# Reading a minibinder's interface with a LytTR domain

The target is an HTH LytTR-type domain-containing protein from Lactobacillales: MKVTLKYDKRLARDEIGLTAREKNMAVNRIADFAIKEVFRLVAQKDGEQVLVELADVQQIYATNKKVYCFANKQEYLLKERLYQLLERLPNSFVQISRSEIIQLRYVERFIFTRNGIIEIIFKDGQKTSVSRRYFQKIKGALYHA

The starting design is an 84-residue minibinder: MKRYRYQDADGNIFIVEMTSKDNELYINAYILKDGKPFKSASAVVGLGPDMLDEDDLLFLSRFALWKAGFVPFNEELKLLSVEE

The predicted pose of the binder on its target:
Amino acid sequence: MKVTLKYDKRLARDEIGLTAREKNMAVNRIADFAIKEVFRLVAQKDGEQVLVELADVQQIYATNKKVYCFANKQEYLLKERLYQLLERLPNSFVQISRSEIIQLRYVERFIFTRNGIIEIIFKDGQKTSVSRRYFQKIKGALYHA
Amino acid sequence: MKRYRYQDADGNIFIVEMTSKDNELYINAYILKDGKPFKSASAVVGLGPDMLDEDDLLFLSRFALWKAGFVPFNEELKLLSVEE
Repeated sequence: MKVTLKYDKRLARDEIGLTAREKNMAVNRIADFAIKEVFRLVAQKDGEQVLVELADVQQIYATNKKVYCFANKQEYLLKERLYQLLERLPNSFVQISRSEIIQLRYVERFIFTRNGIIEIIFKDGQKTSVSRRYFQKIKGALYHA
Repeated sequence: MKRYRYQDADGNIFIVEMTSKDNELYINAYILKDGKPFKSASAVVGLGPDMLDEDDLLFLSRFALWKAGFVPFNEELKLLSVEE
């Protein structure tokens, strides 16, 4: 299989296109790899640039004017602001406060309390909380409503 | 007890049953095959259903189906019935 790279300025800045004569196993493998590369966050760990797969991200949060993600039991520094991430993250990510986004696939359970706070327990046993107001955003993400 | 019945585009039937006990909500989700439970999963939500409105319960029923792996995220499901 021959590969030719062409650059087309009509594509969006973060967009790549794949074109093949026909569907086959080699083309499918290339497409799968490209999809995985597109679904990554550029992060920093110990001063080094690393790529973090979105599927591995449990939480994204802002603290002390920096934005971090928690993935693979580790914290990584991100360069993007929360609002920029919200514009491009899949629907499985929801904002639960002004400073925190979570990925729903990592939620193990909800605990409803009498003071209007809902505790969220992740699969790894870590906890966070969400107000009733923000909980509506979680509902909307699941219903797409 | 509250019982939700859902159907997907392929005609599969899903049941979510909810029972409150001791300030906890017990959720059982299952797929029907030939009118009988085929696969099941359970979950517990803390602090009883008195703190939950009907929209919260509806959400939890859908979340239970998704969490169990019975339906994809945001799958369109037709709510056939809700029984007390």

The site spans a target strand, Glu108 to Thr113, and nearby helices carrying Leu104, Arg105 and the stretch from Arg132 to Tyr143. It mixes hydrophobic side chains with charged ones. Below, residues numbered above 90 belong to the target, and all others to the binder.

All structures and changes in binding here come from computation, not from experiment. Each mutant is built on, and compared with, the best design so far, called the baseline.

## Helix 1 and the loops before it

What does p.Leu52Met + p.Asp56Val + p.Phe59Gln do? Loop residue Leu52 rests on target Phe112. In helix 1, Asp56 forms salt bridges with Arg132 and Lys139, while Phe59 sits against Phe110, Phe135, Ile138, Lys139 and Leu142.

Result: Predicted affinity is far lower, and the mutant cannot be placed reliably on the target. Losing both a charge and an aromatic ring could explain this, but the replacements cannot be judged separately.

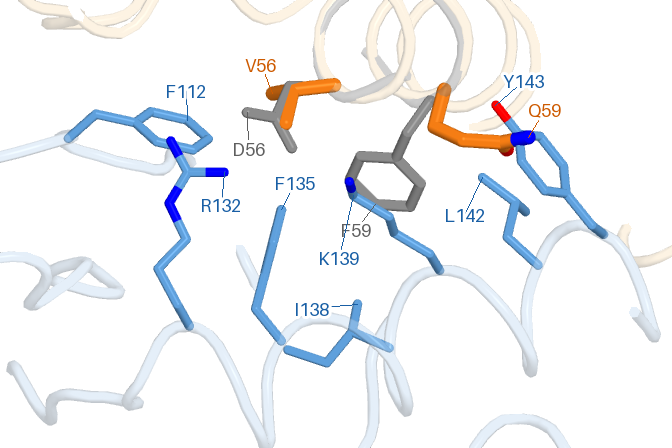
Replacements p.Phe59Gln and p.Asp56Val laid onto the baseline pose, with old side chains gray, new ones orange and target residues, including Arg132, Phe135 and Lys139, blue. The close-ups each come from a single predicted structure, whose polar contacts are dashed; the description keeps to bonds found in a majority of the models.

How does p.Phe59Val fare alone? Besides nestling in that largely hydrophobic patch, Phe59 makes a backbone hydrogen bond to target Tyr143.

Result: The replacement is predicted to weaken binding, and no dependable pose emerges. Valine is hydrophobic too, but probably too short to fill the ring's space, and its branched shape suits helices poorly.

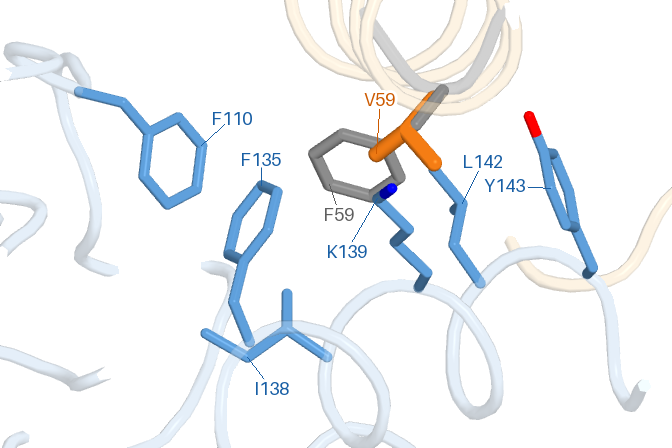
Replacement p.Phe59Val laid onto the baseline pose beside target Phe110, Phe135 and Leu142.

What about p.Ala43Pro? Ala43 lies in a loop and has no lasting contact with the target.

Result: This mutant outperforms in silico and becomes the baseline. Pro43 also stays clear of the target, but Leu47 gains a backbone hydrogen bond with Phe110, and Asp56 now touches Phe112. Lys67 moves its hydrogen bond from the backbone of Val107 to that of Glu108, and no longer sits near the like-charged Lys123. Proline may stiffen the loop and so position the following strand.

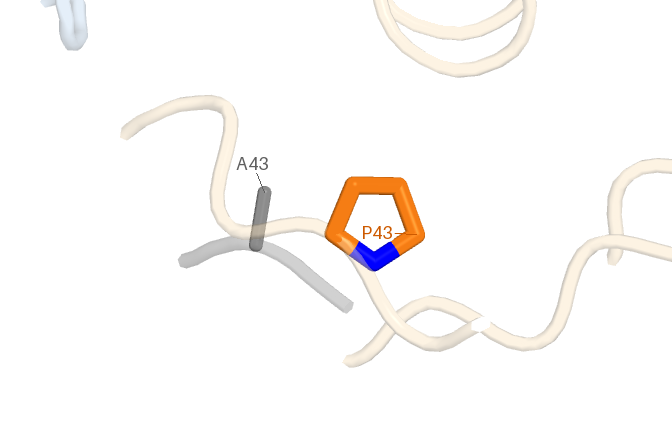
Replacement p.Ala43Pro, with no target residue close enough to be drawn.

What happens with p.Asp56Glu, which lengthens the acid? Asp56 touches target Phe112 and pairs with both Arg132 and Lys139.

Result: The change is predicted to destabilize the complex. Glu56 keeps Phe112 and Arg132 but lets go of Lys139. Elsewhere, Val45 loses its backbone hydrogen bond with Phe110, and Lys67 leaves Glu108. The shorter aspartate seems better placed to reach both positive partners.

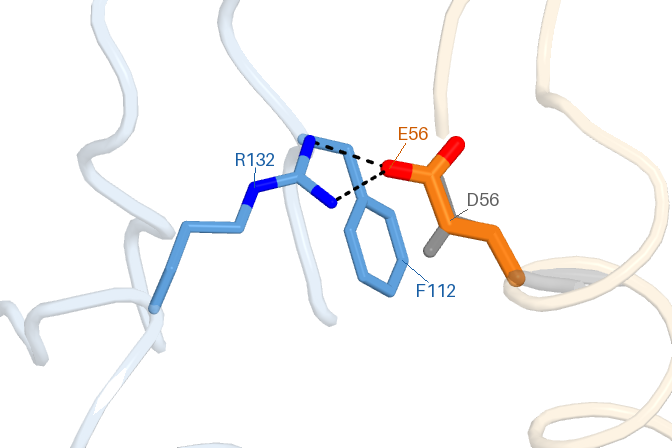
Replacement p.Asp56Glu near target Phe112 and Arg132, with the old binder laid onto the new pose.

## Strand 5 and the Phe110 and Leu142 surfaces

How does p.Leu47Glu affect the meeting of the strands? Leu47, in binder strand 5, contacts the target through a backbone hydrogen bond with Phe110.

Result: It is predicted to strengthen binding, and Glu47 joins Pro43 in the baseline. Glu47 forms a salt bridge with Arg109, lies against Ile111 and extends the backbone pairing to Phe112. Asp55 also gains a salt bridge with Lys139. A long polar side chain apparently suits this spot, passing over the isoleucine to reach the arginine.

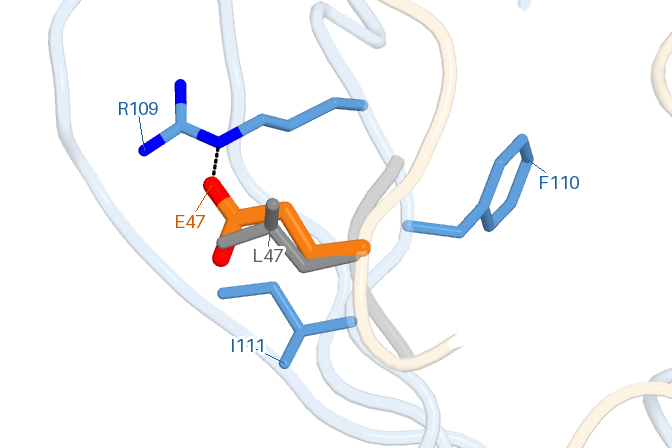
Replacement p.Leu47Glu with target Arg109, Phe110 and Ile111.

What does removing a side chain with p.Asn74Gly do? Asn74, in a loop after helix 1, only grazes target Asn91, Ala141, Leu142, Tyr143 and Ala145.

Result: Predicted affinity is about the same, so the baseline keeps Asn74. Gly74 makes a backbone hydrogen bond with Leu142, and Trp66 also reaches that leucine. These gains may simply be offset by glycine's greater flexibility.

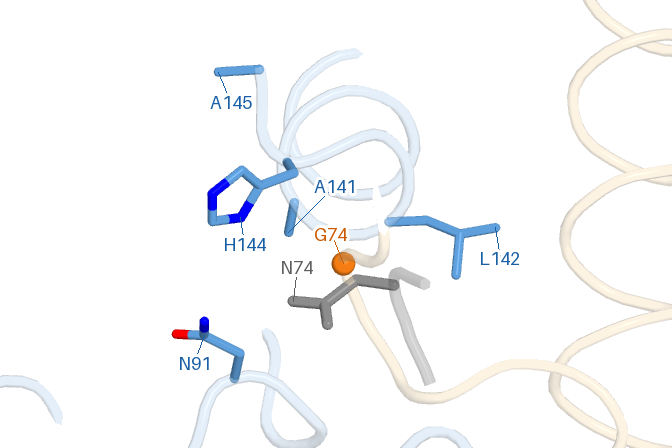
Replacement p.Asn74Gly beside target Asn91, Ala141 and Leu142.

What follows from p.Leu60Pro? Leu60 sits in helix 1 and leans on target Phe112.

Result: The mutant underperforms badly in silico, and the binder shifts on the target. Pro60 still touches Phe112, now joined by Leu25 and Pro49, but Met51 loses Thr113 and Arg114, and Asp56 loses Lys139. Proline lacks the backbone NH that a helix relies on, so it likely distorts this one.

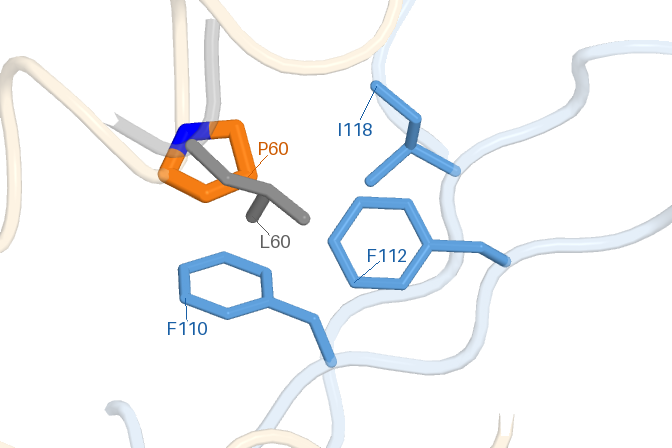
Replacement p.Leu60Pro near target Phe110, Phe112 and Ile118, with the old binder laid onto the new pose.

What if p.Glu47Gln removes the charge from strand 5? Glu47 pairs with target Arg109, touches Ile111 and bonds to the backbone of Phe110 and Phe112.

Result: Predicted binding is essentially unchanged, and Glu47 stays. Gln47 keeps the packing and backbone pairing, and meets Arg109 with a hydrogen bond. Length and hydrogen bonding therefore seem to count for more here than the charge itself.

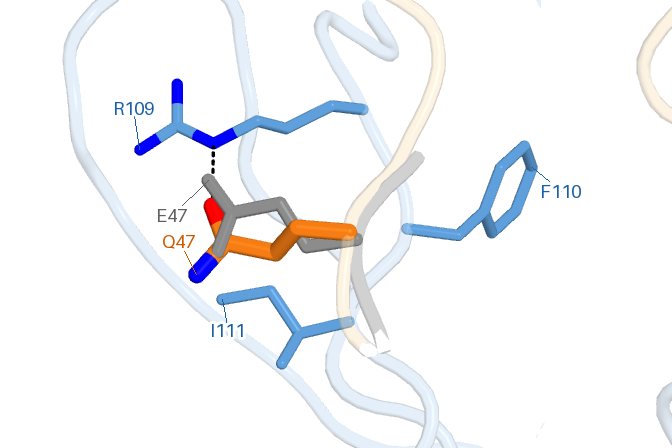
Replacement p.Glu47Gln with target Arg109, Phe110 and Ile111.

## The helix face opposite Lys139

How does the site respond to p.Phe59Glu? Phe59 is surrounded by target Phe110, Phe135, Ile138, Leu142 and Tyr143, as well as the positive Lys139.

Result: The replacement is predicted to weaken binding severely, leaving the pose uncertain. Burying a carboxylate among hydrophobic groups probably costs much more than a nearby lysine can repay.

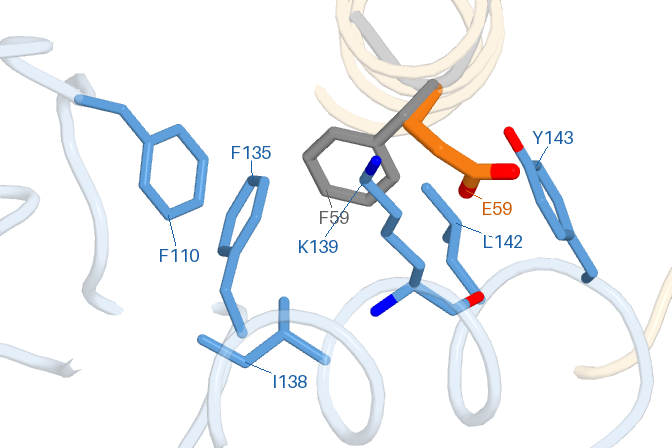
Replacement p.Phe59Glu laid onto the baseline pose among target Phe110, Phe135, Lys139 and Leu142.

What comes of p.Met51Leu + p.Asp55Thr + p.Asp56Glu? Loop residue Met51 lies along target Phe112, Thr113 and Arg114, with a backbone hydrogen bond to Arg132. Both helix aspartates pair with Lys139, and Asp56 also with Arg132.

Result: Predicted affinity is lower. Leu51 only brushes Arg114 and Arg132, Thr55 merely rests on Lys139, and Glu56 touches Phe112 and Phe135 but keeps only Arg132 as a charge partner. Phe59 also loses its hydrogen bond to Tyr143. Leaving Lys139 without an acid is a plausible cause, though the replacements' shares are unknown.

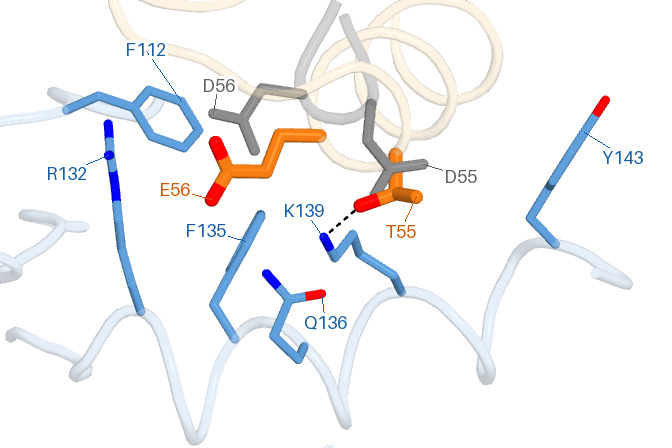
Replacements p.Asp56Glu and p.Asp55Thr near target Phe112, Arg132 and Lys139.

What is the effect of p.Val45His + p.Phe59Lys + p.Phe73His? Val45, in strand 5, bonds to the backbone of target Phe110. Phe59 fills the patch around Phe135, and loop residue Phe73 covers Asn91, Ser92, Leu104, Ala141 and Leu142.

Result: The combination is predicted to destabilize the complex greatly, and no trustworthy arrangement is found. Lys59 would put a positive charge in hydrophobic surroundings next to Lys139. That fits the other losses at position 59, but either histidine could contribute.

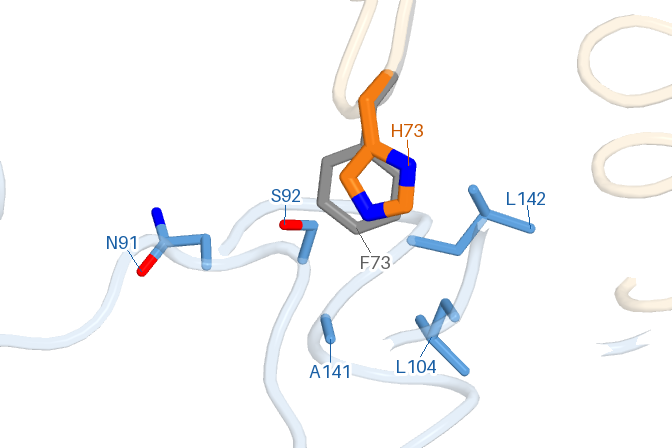
Replacement p.Phe73His laid onto the baseline pose with target Asn91, Leu104, Ala141 and Leu142.

How does p.Asp55Val compare? The contact made by Asp55, in helix 1, is a salt bridge with target Lys139.

Result: This mutant underperforms in silico. Val55 lies against the lysine but cannot balance its charge, much like Thr55 before it. The lost salt bridge is the simplest explanation, perhaps compounded by valine's poor fit to helices.

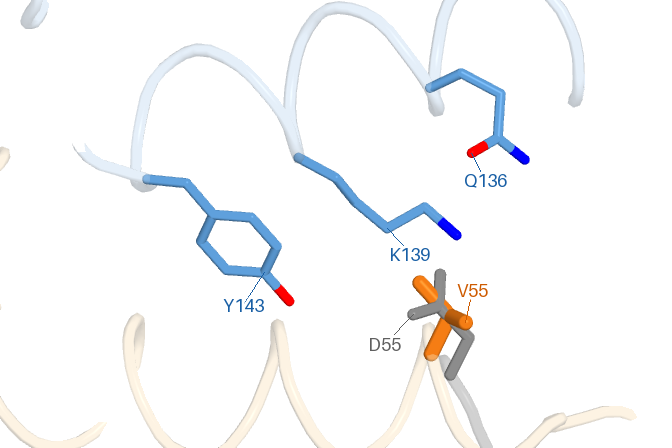
Replacement p.Asp55Val beside target Gln136, Lys139 and Tyr143.

## The rim of the interface

What does p.Asn28Thr + p.Val71Thr + p.Asn74Gly bring? Neither Asn28, in strand 3, nor loop residue Val71 touches the target consistently. Asn74 skims the region around Leu142.

Result: Predicted affinity is much higher, and all three replacements enter the baseline. Gly74 again bonds to the backbone of Leu142, while the threonines make no stable target contact. Elsewhere, Glu24 gains a salt bridge with Arg109, Val44 meets Phe110, and Val45 adds backbone pairing with Glu108. Lys67 gives up Glu108, and Phe63 loses Leu142.

Since p.Asn74Gly alone made little difference, the gain presumably needs one or both threonines, possibly together with the glycine. They may adjust the binder's own fold so that its strand sits better.

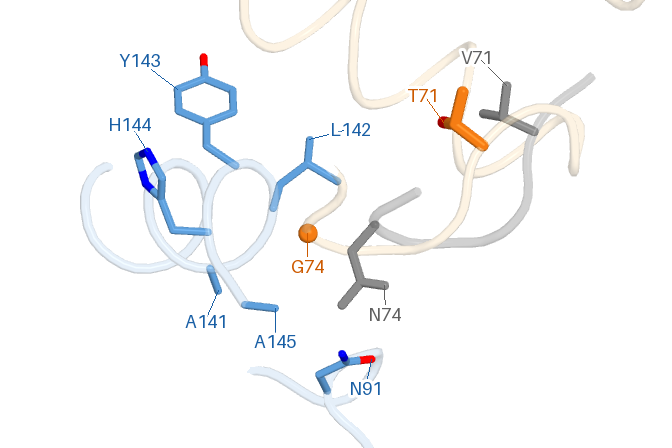
Replacements p.Asn74Gly and p.Val71Thr near target Asn91, Ala141 and Leu142.

Where does p.Phe73Asp lead? The Phe73 ring reaches from its loop onto target Asn91, Leu104, Ala141 and Leu142.

Result: It is predicted to weaken binding sharply, and the binder changes position. Asp73 only skims Ala145. Lys67 regains Glu108, but the recent contacts of Glu24, Val44 and Val45 disappear. A small acid probably cannot hold this mostly hydrophobic patch.

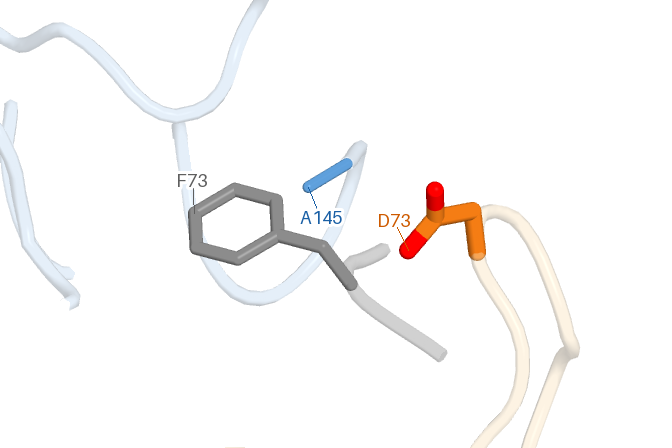
Replacement p.Phe73Asp near target Ala145, with the old binder laid onto the new pose.

What about p.Glu24Asp + p.Val44Glu + p.Gly74Ile? Glu24, in strand 3, pairs with target Arg109. In the loops, Val44 rests on Phe110 and Gly74 bonds to the backbone of Leu142.

Result: The mutant underperforms by a wide margin in silico. Asp24 has no regular partner, Glu44 hardly reaches Glu108 and Arg109, and Ile74 only grazes Leu142. Val45 also loses Glu108 and Arg109. A shortened acid, a charge near Glu108 and bulk in place of glycine are all plausible, inseparable causes.

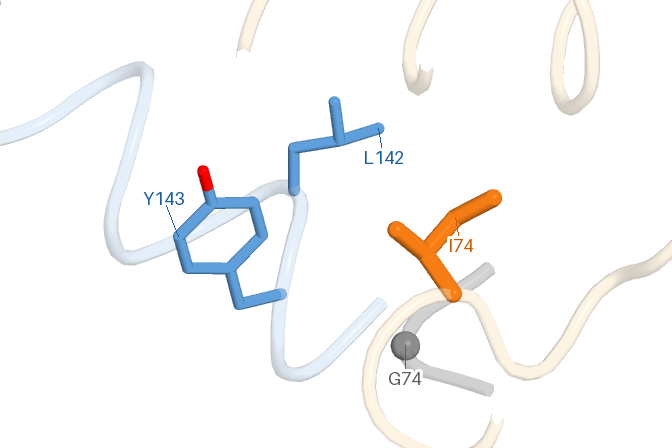
Replacement p.Gly74Ile beside target Leu142 and Tyr143, with the old binder laid onto the new pose.

How does p.Lys67His play out? Lys67, in helix 1, lies along target Arg105 and hydrogen-bonds to the backbone of Val107.

Result: The replacement is predicted to destabilize the complex substantially. His67 bonds to the backbone of both Arg105 and Val107 but no longer packs against Arg105, and Val45 loses Arg109. Lysine's long, flexible chain may fit better, although these modest changes do not explain so large a drop.

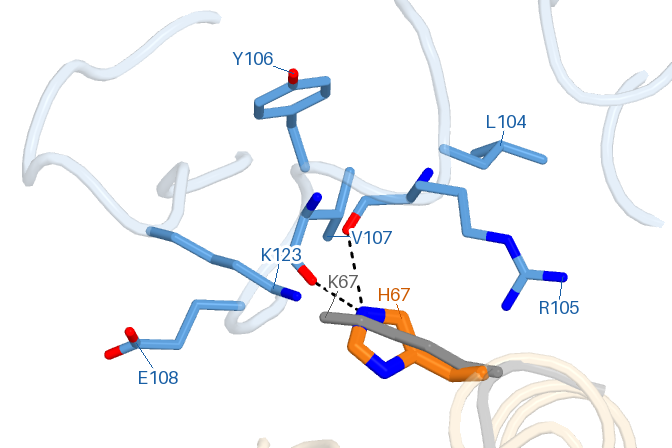
Replacement p.Lys67His with target Arg105, Val107, Glu108 and Lys123.

## What this target wants

The best design carries p.Asn28Thr + p.Ala43Pro + p.Leu47Glu + p.Val71Thr + p.Asn74Gly: MKRYRYQDADGNIFIVEMTSKDNELYITAYILKDGKPFKSASPVVGEGPDMLDEDDLLFLSRFALWKAGFTPFGEELKLLSVEE

Its modelled interface is confident, and its predicted affinity is far above that of the starting design.

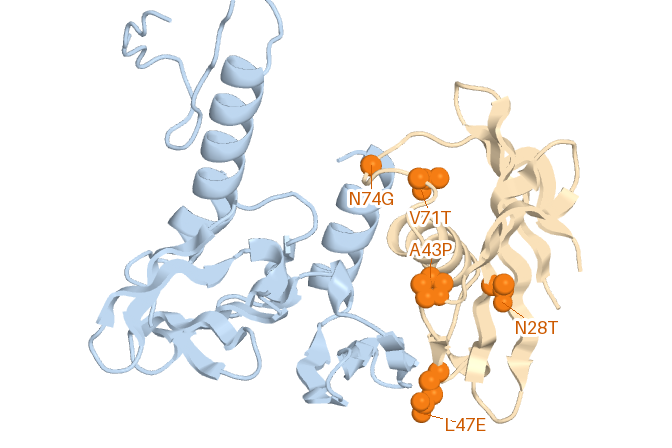
The final complex, with the target pale blue, the binder pale orange and side chains that differ from the start shown as orange spheres.

The predictions favor large hydrophobic side chains on the target's nonpolar patches: Phe59 against Phe110, Phe135 and Leu142, and Phe73 against Leu104 and Ala141. Met51, Leu52, Leu60, Phe63 and Trp66 extend this surface, though their side-chain needs are less well explored.

Beside that core, they favor aspartates at binder positions 55 and 56, facing Lys139 and Arg132, and lysine over histidine at 67. Along the target strand, they favor backbone pairing through positions 45 and 47, with glutamate or glutamine at 47 reaching Arg109. Pro43, and Thr28 and Thr71 as a set with Gly74, show that residues away from the target can matter too.

The changes to avoid, by these predictions, are a small or charged residue at 59, an acid at 73, proline at helix position 60, loss of the charge at 55 and a longer acid at 56.